User: The target is a DUF4160 domain-containing protein from Thermaceae.

Target sequence: MPSRRIGGLRVWIYFNDHRPPHVHVQIGNSEVVFSLSVDGEPIGIREIRGNVKNGEVVRALEMVRQNNDSLLEWWREIHGDC

Starting minibinder: MEEELEIIDVNPEWVLVRADLEEGEEIVIINGEVTRTYRAPPGLYYMVPRKSDPSKEVRAFKRRAPQ

Predicted starting complex, target first:
């Protein structure tokens, strides 16, 4: 699985995954799955695996929000149009 | 029909809501007199843009999206 470090956080996209577009982020020992904004939809959290503090959630959401376009481009490179 | 959502945090740019959003549901944000609706995939938390006067009260709800 390809990964990048963005805003100090490890982010990855699985090759064998499906719509809607989403990315995985490592936060401490936990993994959080973020839904990307496609058609003006809000950025969201699809799933949390482990425990994260509210401050960590907000920081990661801000990172995803600020990088949404590049993350979507990356997702589409792997999976095509959503 | 409608369920009010917990607002976790706010600032001038966004509102963070906790929603156990299921397939076919949407988020409704009321900021003062302005109402906006947002469709989203199922999930747990949503960071919704704040495009209204930040001095006004904001409330959030979820509802079944119209077909």
């Amino acid at each position: 699985m390809p990964s990048r470090r963005i805003g100090g956080l490890r982010v990855w996209i699985y090759f064998n995954d499906h719509r809607p577009p989403h990315v995985h982020v490592q936060i401490g020992n936990s993994e959080v799955v973020f839904s990307l904004s496609v058609d003006g939809e809000p950025i969201g959290i699809r799933e949390i695996r482990g425990n994260v503090k509210n401050g960590e959630v907000v920081r990661a959401l801000e990172m995803v929000r600020q990088n949404n376009d590049s993350l979507l481009e990356w997702w589409r490179e792997i999976h095509g149009d959503c | 029909m409608e369920e009010e959502l917990e607002i976790i945090d706010v600032n001038p740019e966004w509102v963070l809501v906790r929603a156990d959003l299921e397939e076919g549901e949407e988020i409704v944000i009321i900021n003062g007199e302005v109402t906006r609706t947002y469709r989203a995939p199922p999930g747990l938390y949503y960071m919704v843009p704040r495009k209204s006067d930040p001095s006004k009260e904001v409330r959030a709800f979820k509802r079944r999206a119209p077909q």

Model: All structures and binding changes here are computed predictions, not measurements.

User: With the starting design as the reference, do Ile8 to Trp and Leu44 to Ser make a better or a worse binder?

Model: A far worse one, as predicted. Binder Leu44 lies against target Arg46 and Glu47 and forms a backbone hydrogen bond with target Ile45, while binder Ile8 only grazes target Asn54. The mutant has no reliable placement, and either substitution could be responsible.

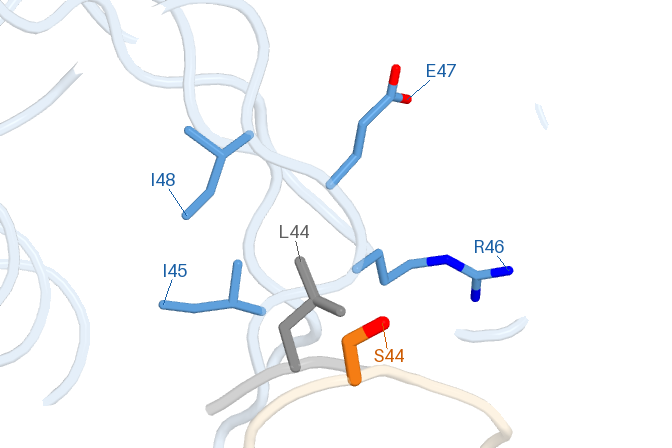
Leu44 to Ser near target Ile45, Arg46 and Glu47, with the old side chain gray, the new one orange and target residues blue. Throughout, dashed lines are the polar contacts of just the one model drawn; the text goes by what most predictions agree on, which may be fewer bonds.

User: Could Glu13 to Tyr with Trp14 to Tyr tighten the hold?

Model: No, the predicted hold is far looser. Binder Glu13 forms a salt bridge with target Arg65. Binder Trp14 covers the target's helical Val58, Glu62 and Arg65, hydrogen-bonding to Glu62. Tyrosines lack the former's charge and the latter's breadth, which may explain why no dependable complex emerges.

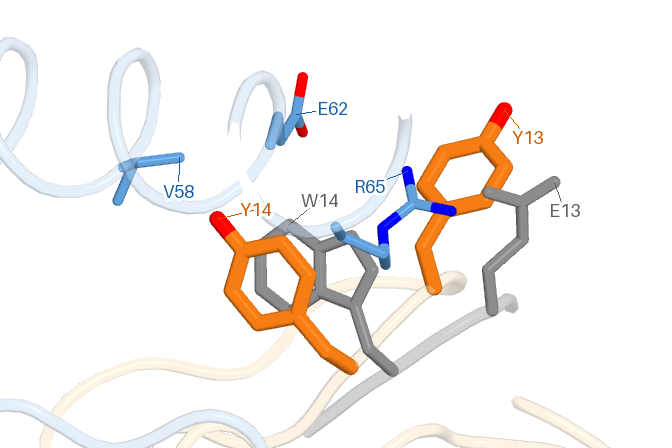
Glu13 to Tyr and Trp14 to Tyr beside target Val58, Glu62 and Arg65.

User: Would Met47 to Phe mature affinity?

Model: No, it sharply erodes predicted affinity, leaving the docking uncertain. Met47, on the binder's fifth strand, makes a backbone hydrogen bond with target Ile43 and reaches target Leu61 and Arg65. A rigid ring probably fits there less well than flexible methionine.

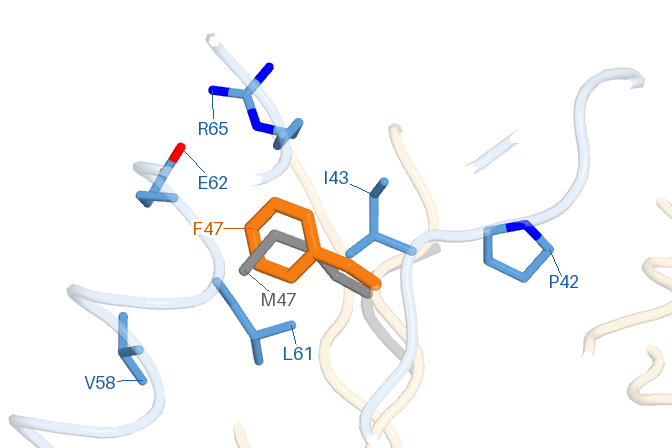
Met47 to Phe, overlaid on the reference pose, near target Ile43, Leu61 and Arg65.

User: What would you expect from Tyr46 to Arg with Val48 to Thr?

Model: Probably much weaker binding. Both original residues rest on target Pro42, and Tyr46 also on target Gly44. Their more polar replacements only skim target Ile45 and Pro42, respectively. The binder shifts: its Asp9 gains target Val58 and its Trp14 gains target Leu61, but Trp14 loses its hydrogen bond and binder Tyr38 leaves Pro42.

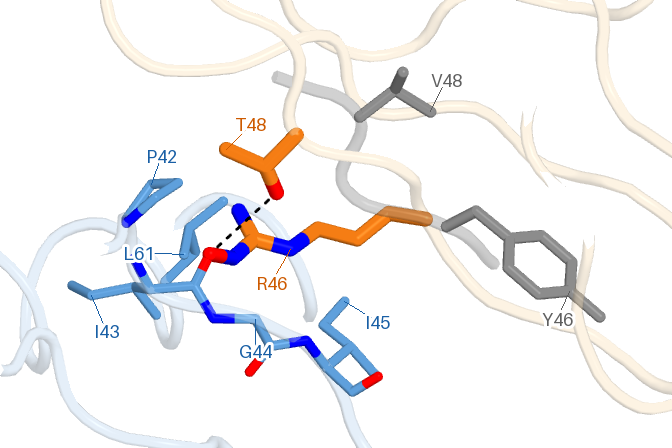
Tyr46 to Arg and Val48 to Thr near target Pro42, Gly44 and Ile45, with the old binder overlaid on the new pose.

User: How would you classify Leu44 to Tyr?

Model: Strongly affinity-reducing in the prediction, with no trustworthy pose. A large polar ring seems a poor substitute for leucine against target Arg46 and Glu47.

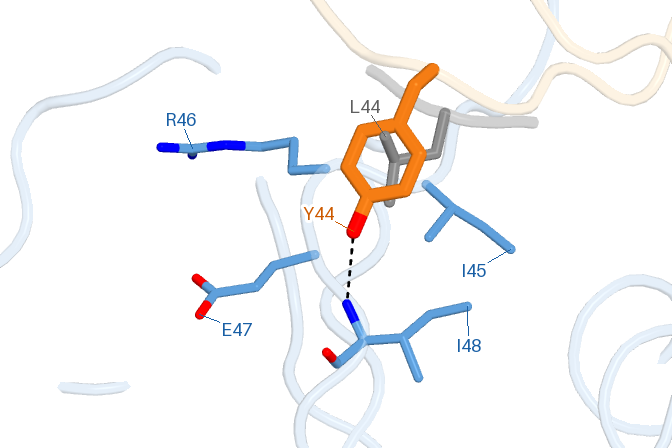
Leu44 to Tyr beside target Arg46 and Glu47.

User: Does Ala40 to Lys make a better or a worse binder?

Model: A much worse predicted binder, with no settled position. Ala40, in a binder loop, sits against target Pro42, where a long, charged side chain may lack room.

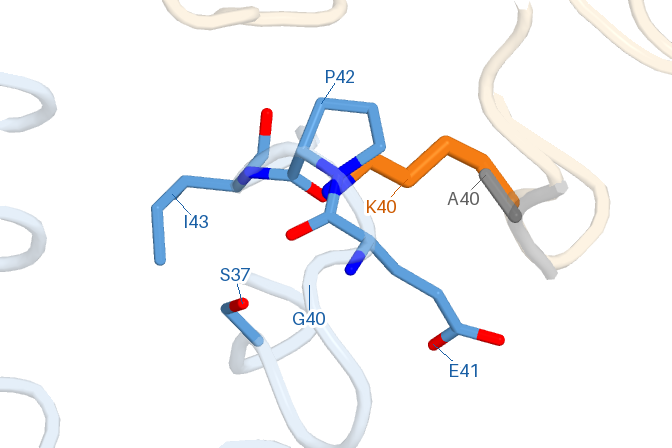
Ala40 to Lys, overlaid on the reference pose, near target Glu41 and Pro42.

User: Could Leu16 to Met with Met47 to Gly give a tighter hold?

Model: No, a far looser one is expected. Both original side chains meet target Leu61, and the mutant finds no convincing pose. Glycine removes nonpolar surface and may loosen the strand, though its effect is not isolated.

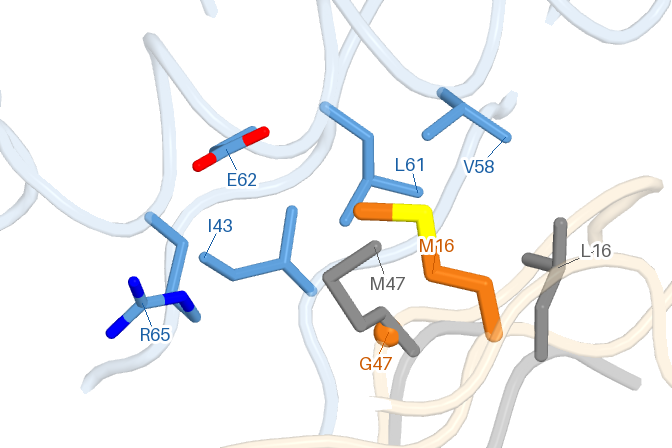
Leu16 to Met and Met47 to Gly around target Leu61.

User: Is Leu44 to Phe an affinity-maturing change?

Model: No, predicted affinity falls, though less than with tyrosine. Phenylalanine keeps the backbone bond to target Ile45 and still meets target Arg46 and Glu47, so the contacts do not explain the decline.

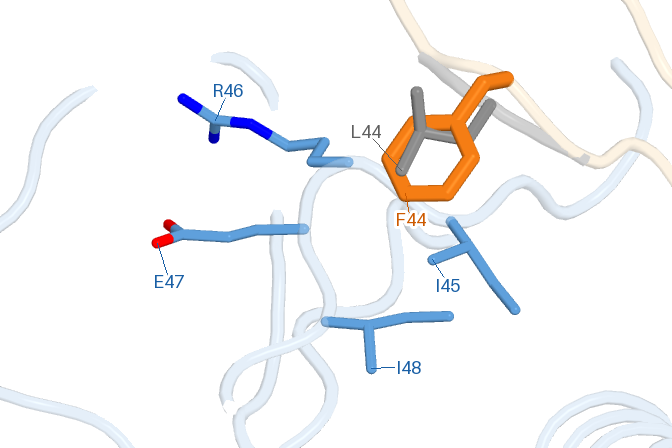
Leu44 to Phe beside target Ile45, Arg46 and Glu47.

User: What should Trp14 to His with Met47 to Leu do to binding?

Model: Probably weaken it greatly, with no credible complex predicted. Histidine offers the target helix a smaller ring, and leucine branches where methionine extends toward target Leu61 and Arg65. Either could spoil the fit.

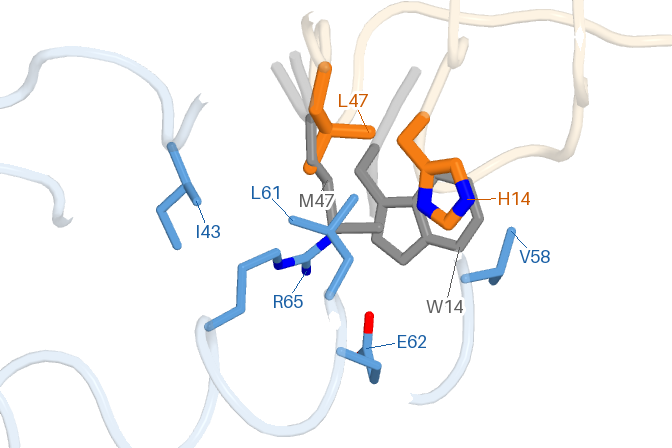
Trp14 to His and Met47 to Leu near target Leu61, Glu62 and Arg65.

User: Classify Trp14 to Ser with Met47 to Ala.

Model: Strongly affinity-reducing, by prediction, and the binder's placement is unclear. Shrinking both side chains presumably uncovers target Val58 and Leu61.

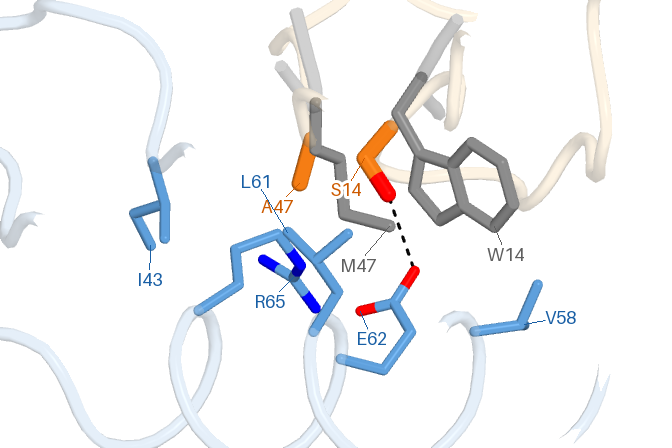
Trp14 to Ser and Met47 to Ala near target Val58 and Leu61.

User: Is the binder better or worse with Ala40 to Ile?

Model: Far worse in the prediction, without a reliable pose. Nonpolar isoleucine fares like lysine, suggesting that size is the difficulty beside target Pro42.

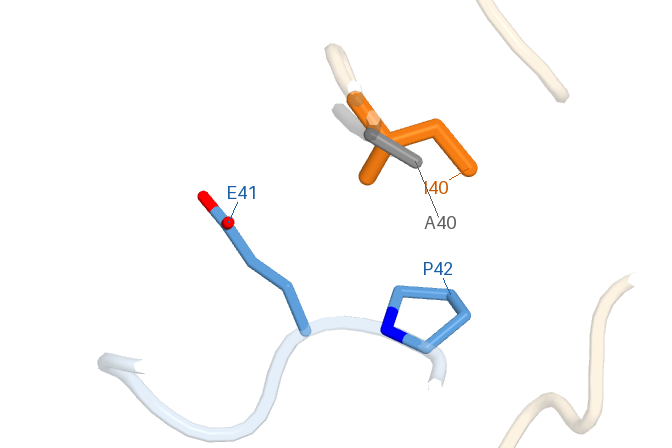
Ala40 to Ile beside target Glu41 and Pro42.

User: Could Trp14 to Tyr with Leu44 to Asn tighten the hold?

Model: No, the modelled hold is much looser and the docking unresolved. Tyrosine offers less surface to target Val58, and asparagine removes nonpolar bulk beside target Arg46. Their effects cannot be separated.

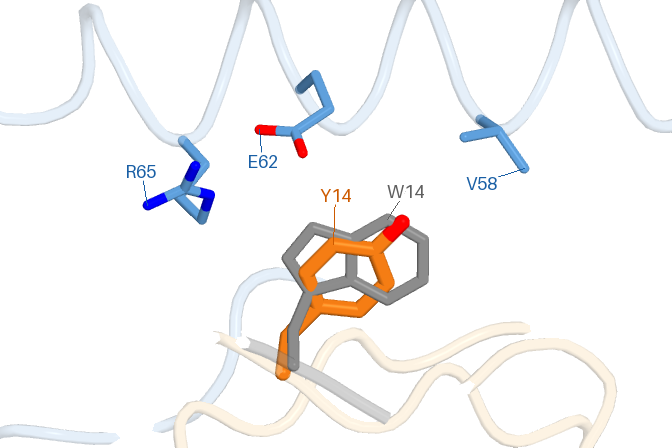
Trp14 to Tyr, overlaid on the reference pose, near target Val58, Glu62 and Arg65.

User: Would Asp9 to Ile with Arg39 to Lys mature affinity?

Model: Yes, predicted affinity rises, and this mutant becomes the reference. On the binder's first strand, Asp9 only brushes target Val58, whereas Ile9 nestles against it and target Asn54. Lys39, like arginine, stays marginal to target Glu41 and Pro42. Binder Trp14 gains target Leu61 and binder Met47 gains side-chain contact with target Ile43, while binder Leu44 and Val48 lose target Glu47 and Pro42, respectively. Replacing a charge beside a valine plausibly helps, but neither substitution is tested alone.

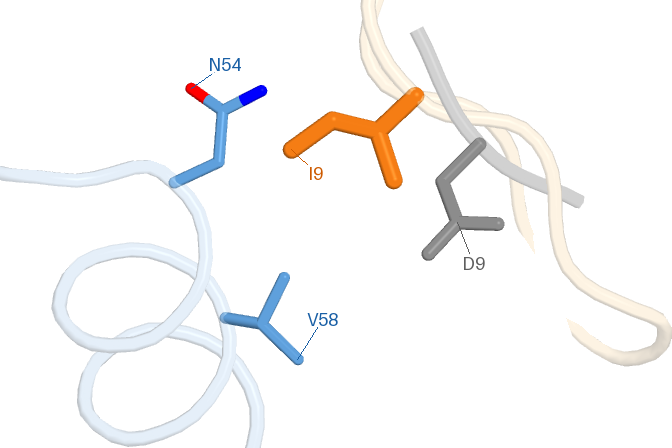
Asp9 to Ile beside target Asn54 and Val58.

User: What do you expect from Glu13 to Arg with Leu44 to Lys?

Model: Probably weaker binding than the new reference. Binder Arg13 escapes the like charge of target Glu62, but turns the salt bridge with target Arg65 into a likely repulsion. Binder Lys44 keeps the backbone bond to target Ile45 yet loses contact with target Arg46.

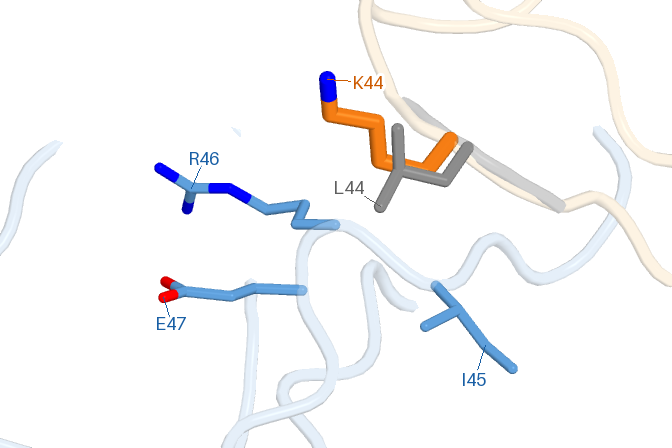
Leu44 to Lys near target Ile45, Arg46 and Glu47.

User: How does Tyr46 to Thr with Met47 to Asp classify?

Model: As strongly affinity-reducing in the model, with no dependable pose. The ring over target Pro42 and Gly44 disappears, and a charge replaces the methionine touching target Ile43 and Leu61. Both plausibly cost nonpolar contact.

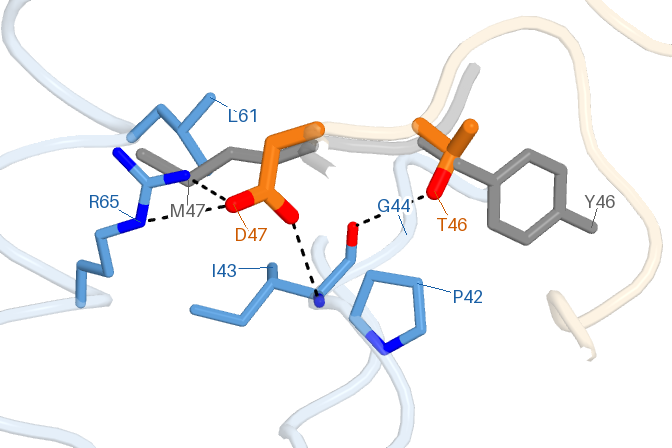
Tyr46 to Thr and Met47 to Asp near target Pro42, Ile43 and Leu61.

User: Does Tyr38 to Leu make a better or a worse binder?

Model: A better predicted binder, which becomes the reference. Tyr38, on the binder's fourth strand, leans on target Pro42, whereas leucine makes no consistent target contact. The contacts leave this gain unexplained.

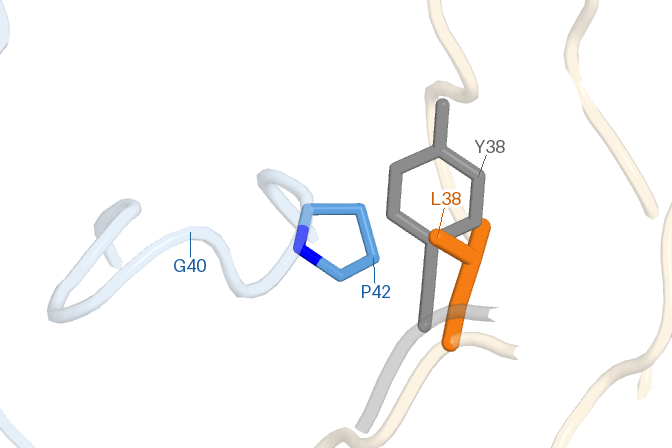
Tyr38 to Leu near target Gly40 and Pro42.

User: Could Lys39 to Gln with Leu44 to Tyr give a tighter hold?

Model: No, a far looser hold is predicted, with uncertain docking. Binder Lys39 is peripheral, while Leu44 again meets both target Arg46 and Glu47 in the reference. Tyr44 is the likelier cause, given its earlier result alone.

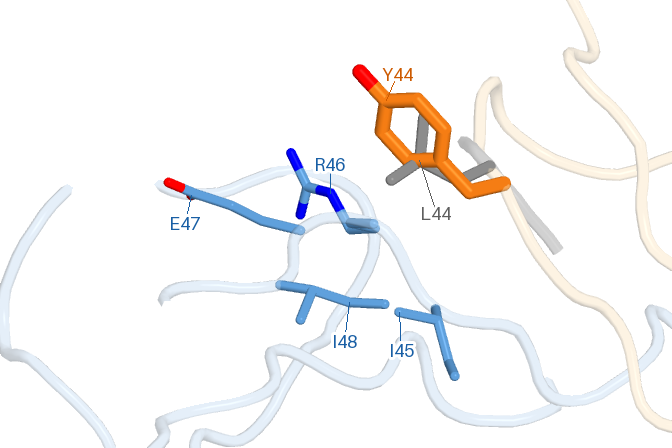
Leu44 to Tyr near target Ile45, Arg46 and Glu47.

User: Would Tyr46 to Phe with Met47 to Glu mature affinity?

Model: No, predicted affinity drops steeply, and no clear pose remains. Phenylalanine retains a ring for target Pro42, so suspicion falls on a charge beside target Ile43 and Leu61, although neither substitution is isolated.

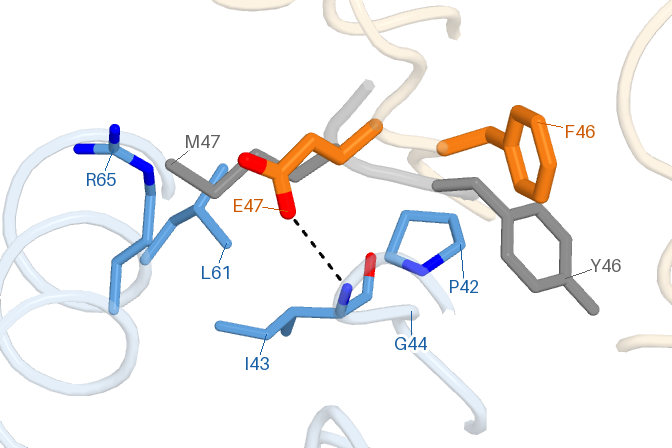
Tyr46 to Phe and Met47 to Glu near target Pro42, Ile43 and Leu61.

User: Which design is best overall, and what does this target want?

Model: The best carries Asp9 to Ile, Tyr38 to Leu and Arg39 to Lys. It is predicted to bind far better than the start, with a confidently modelled interface.

Final sequence: MEEELEIIIVNPEWVLVRADLEEGEEIVIINGEVTRTLKAPPGLYYMVPRKSDPSKEVRAFKRRAPQ

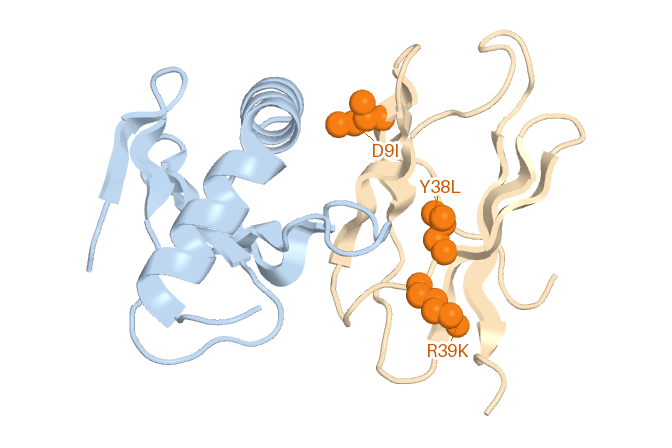
The final complex, target pale blue and binder pale orange, with side chains that differ from the start as orange spheres.

The predictions favor a binder strand whose residues 44, 45 and 47 form backbone hydrogen bonds with target Ile45 and Ile43. Along it, they favor leucine at 44, flexible methionine at 47 and probably an aromatic ring at 46. Facing the target helix, the best design offers nonpolar Ile9, Trp14 and Leu16, plus acidic Glu13 for target Arg65, although these are never varied singly. Near target Pro42, binder position 40 is best kept small, and 38 does better with leucine than tyrosine.

The predictions argue against rings at binder positions 44 and 47 and bulk at 40. Less certainly, since the evidence comes from paired substitutions, they also disfavor shrinking Trp14 or putting small or charged residues at 47.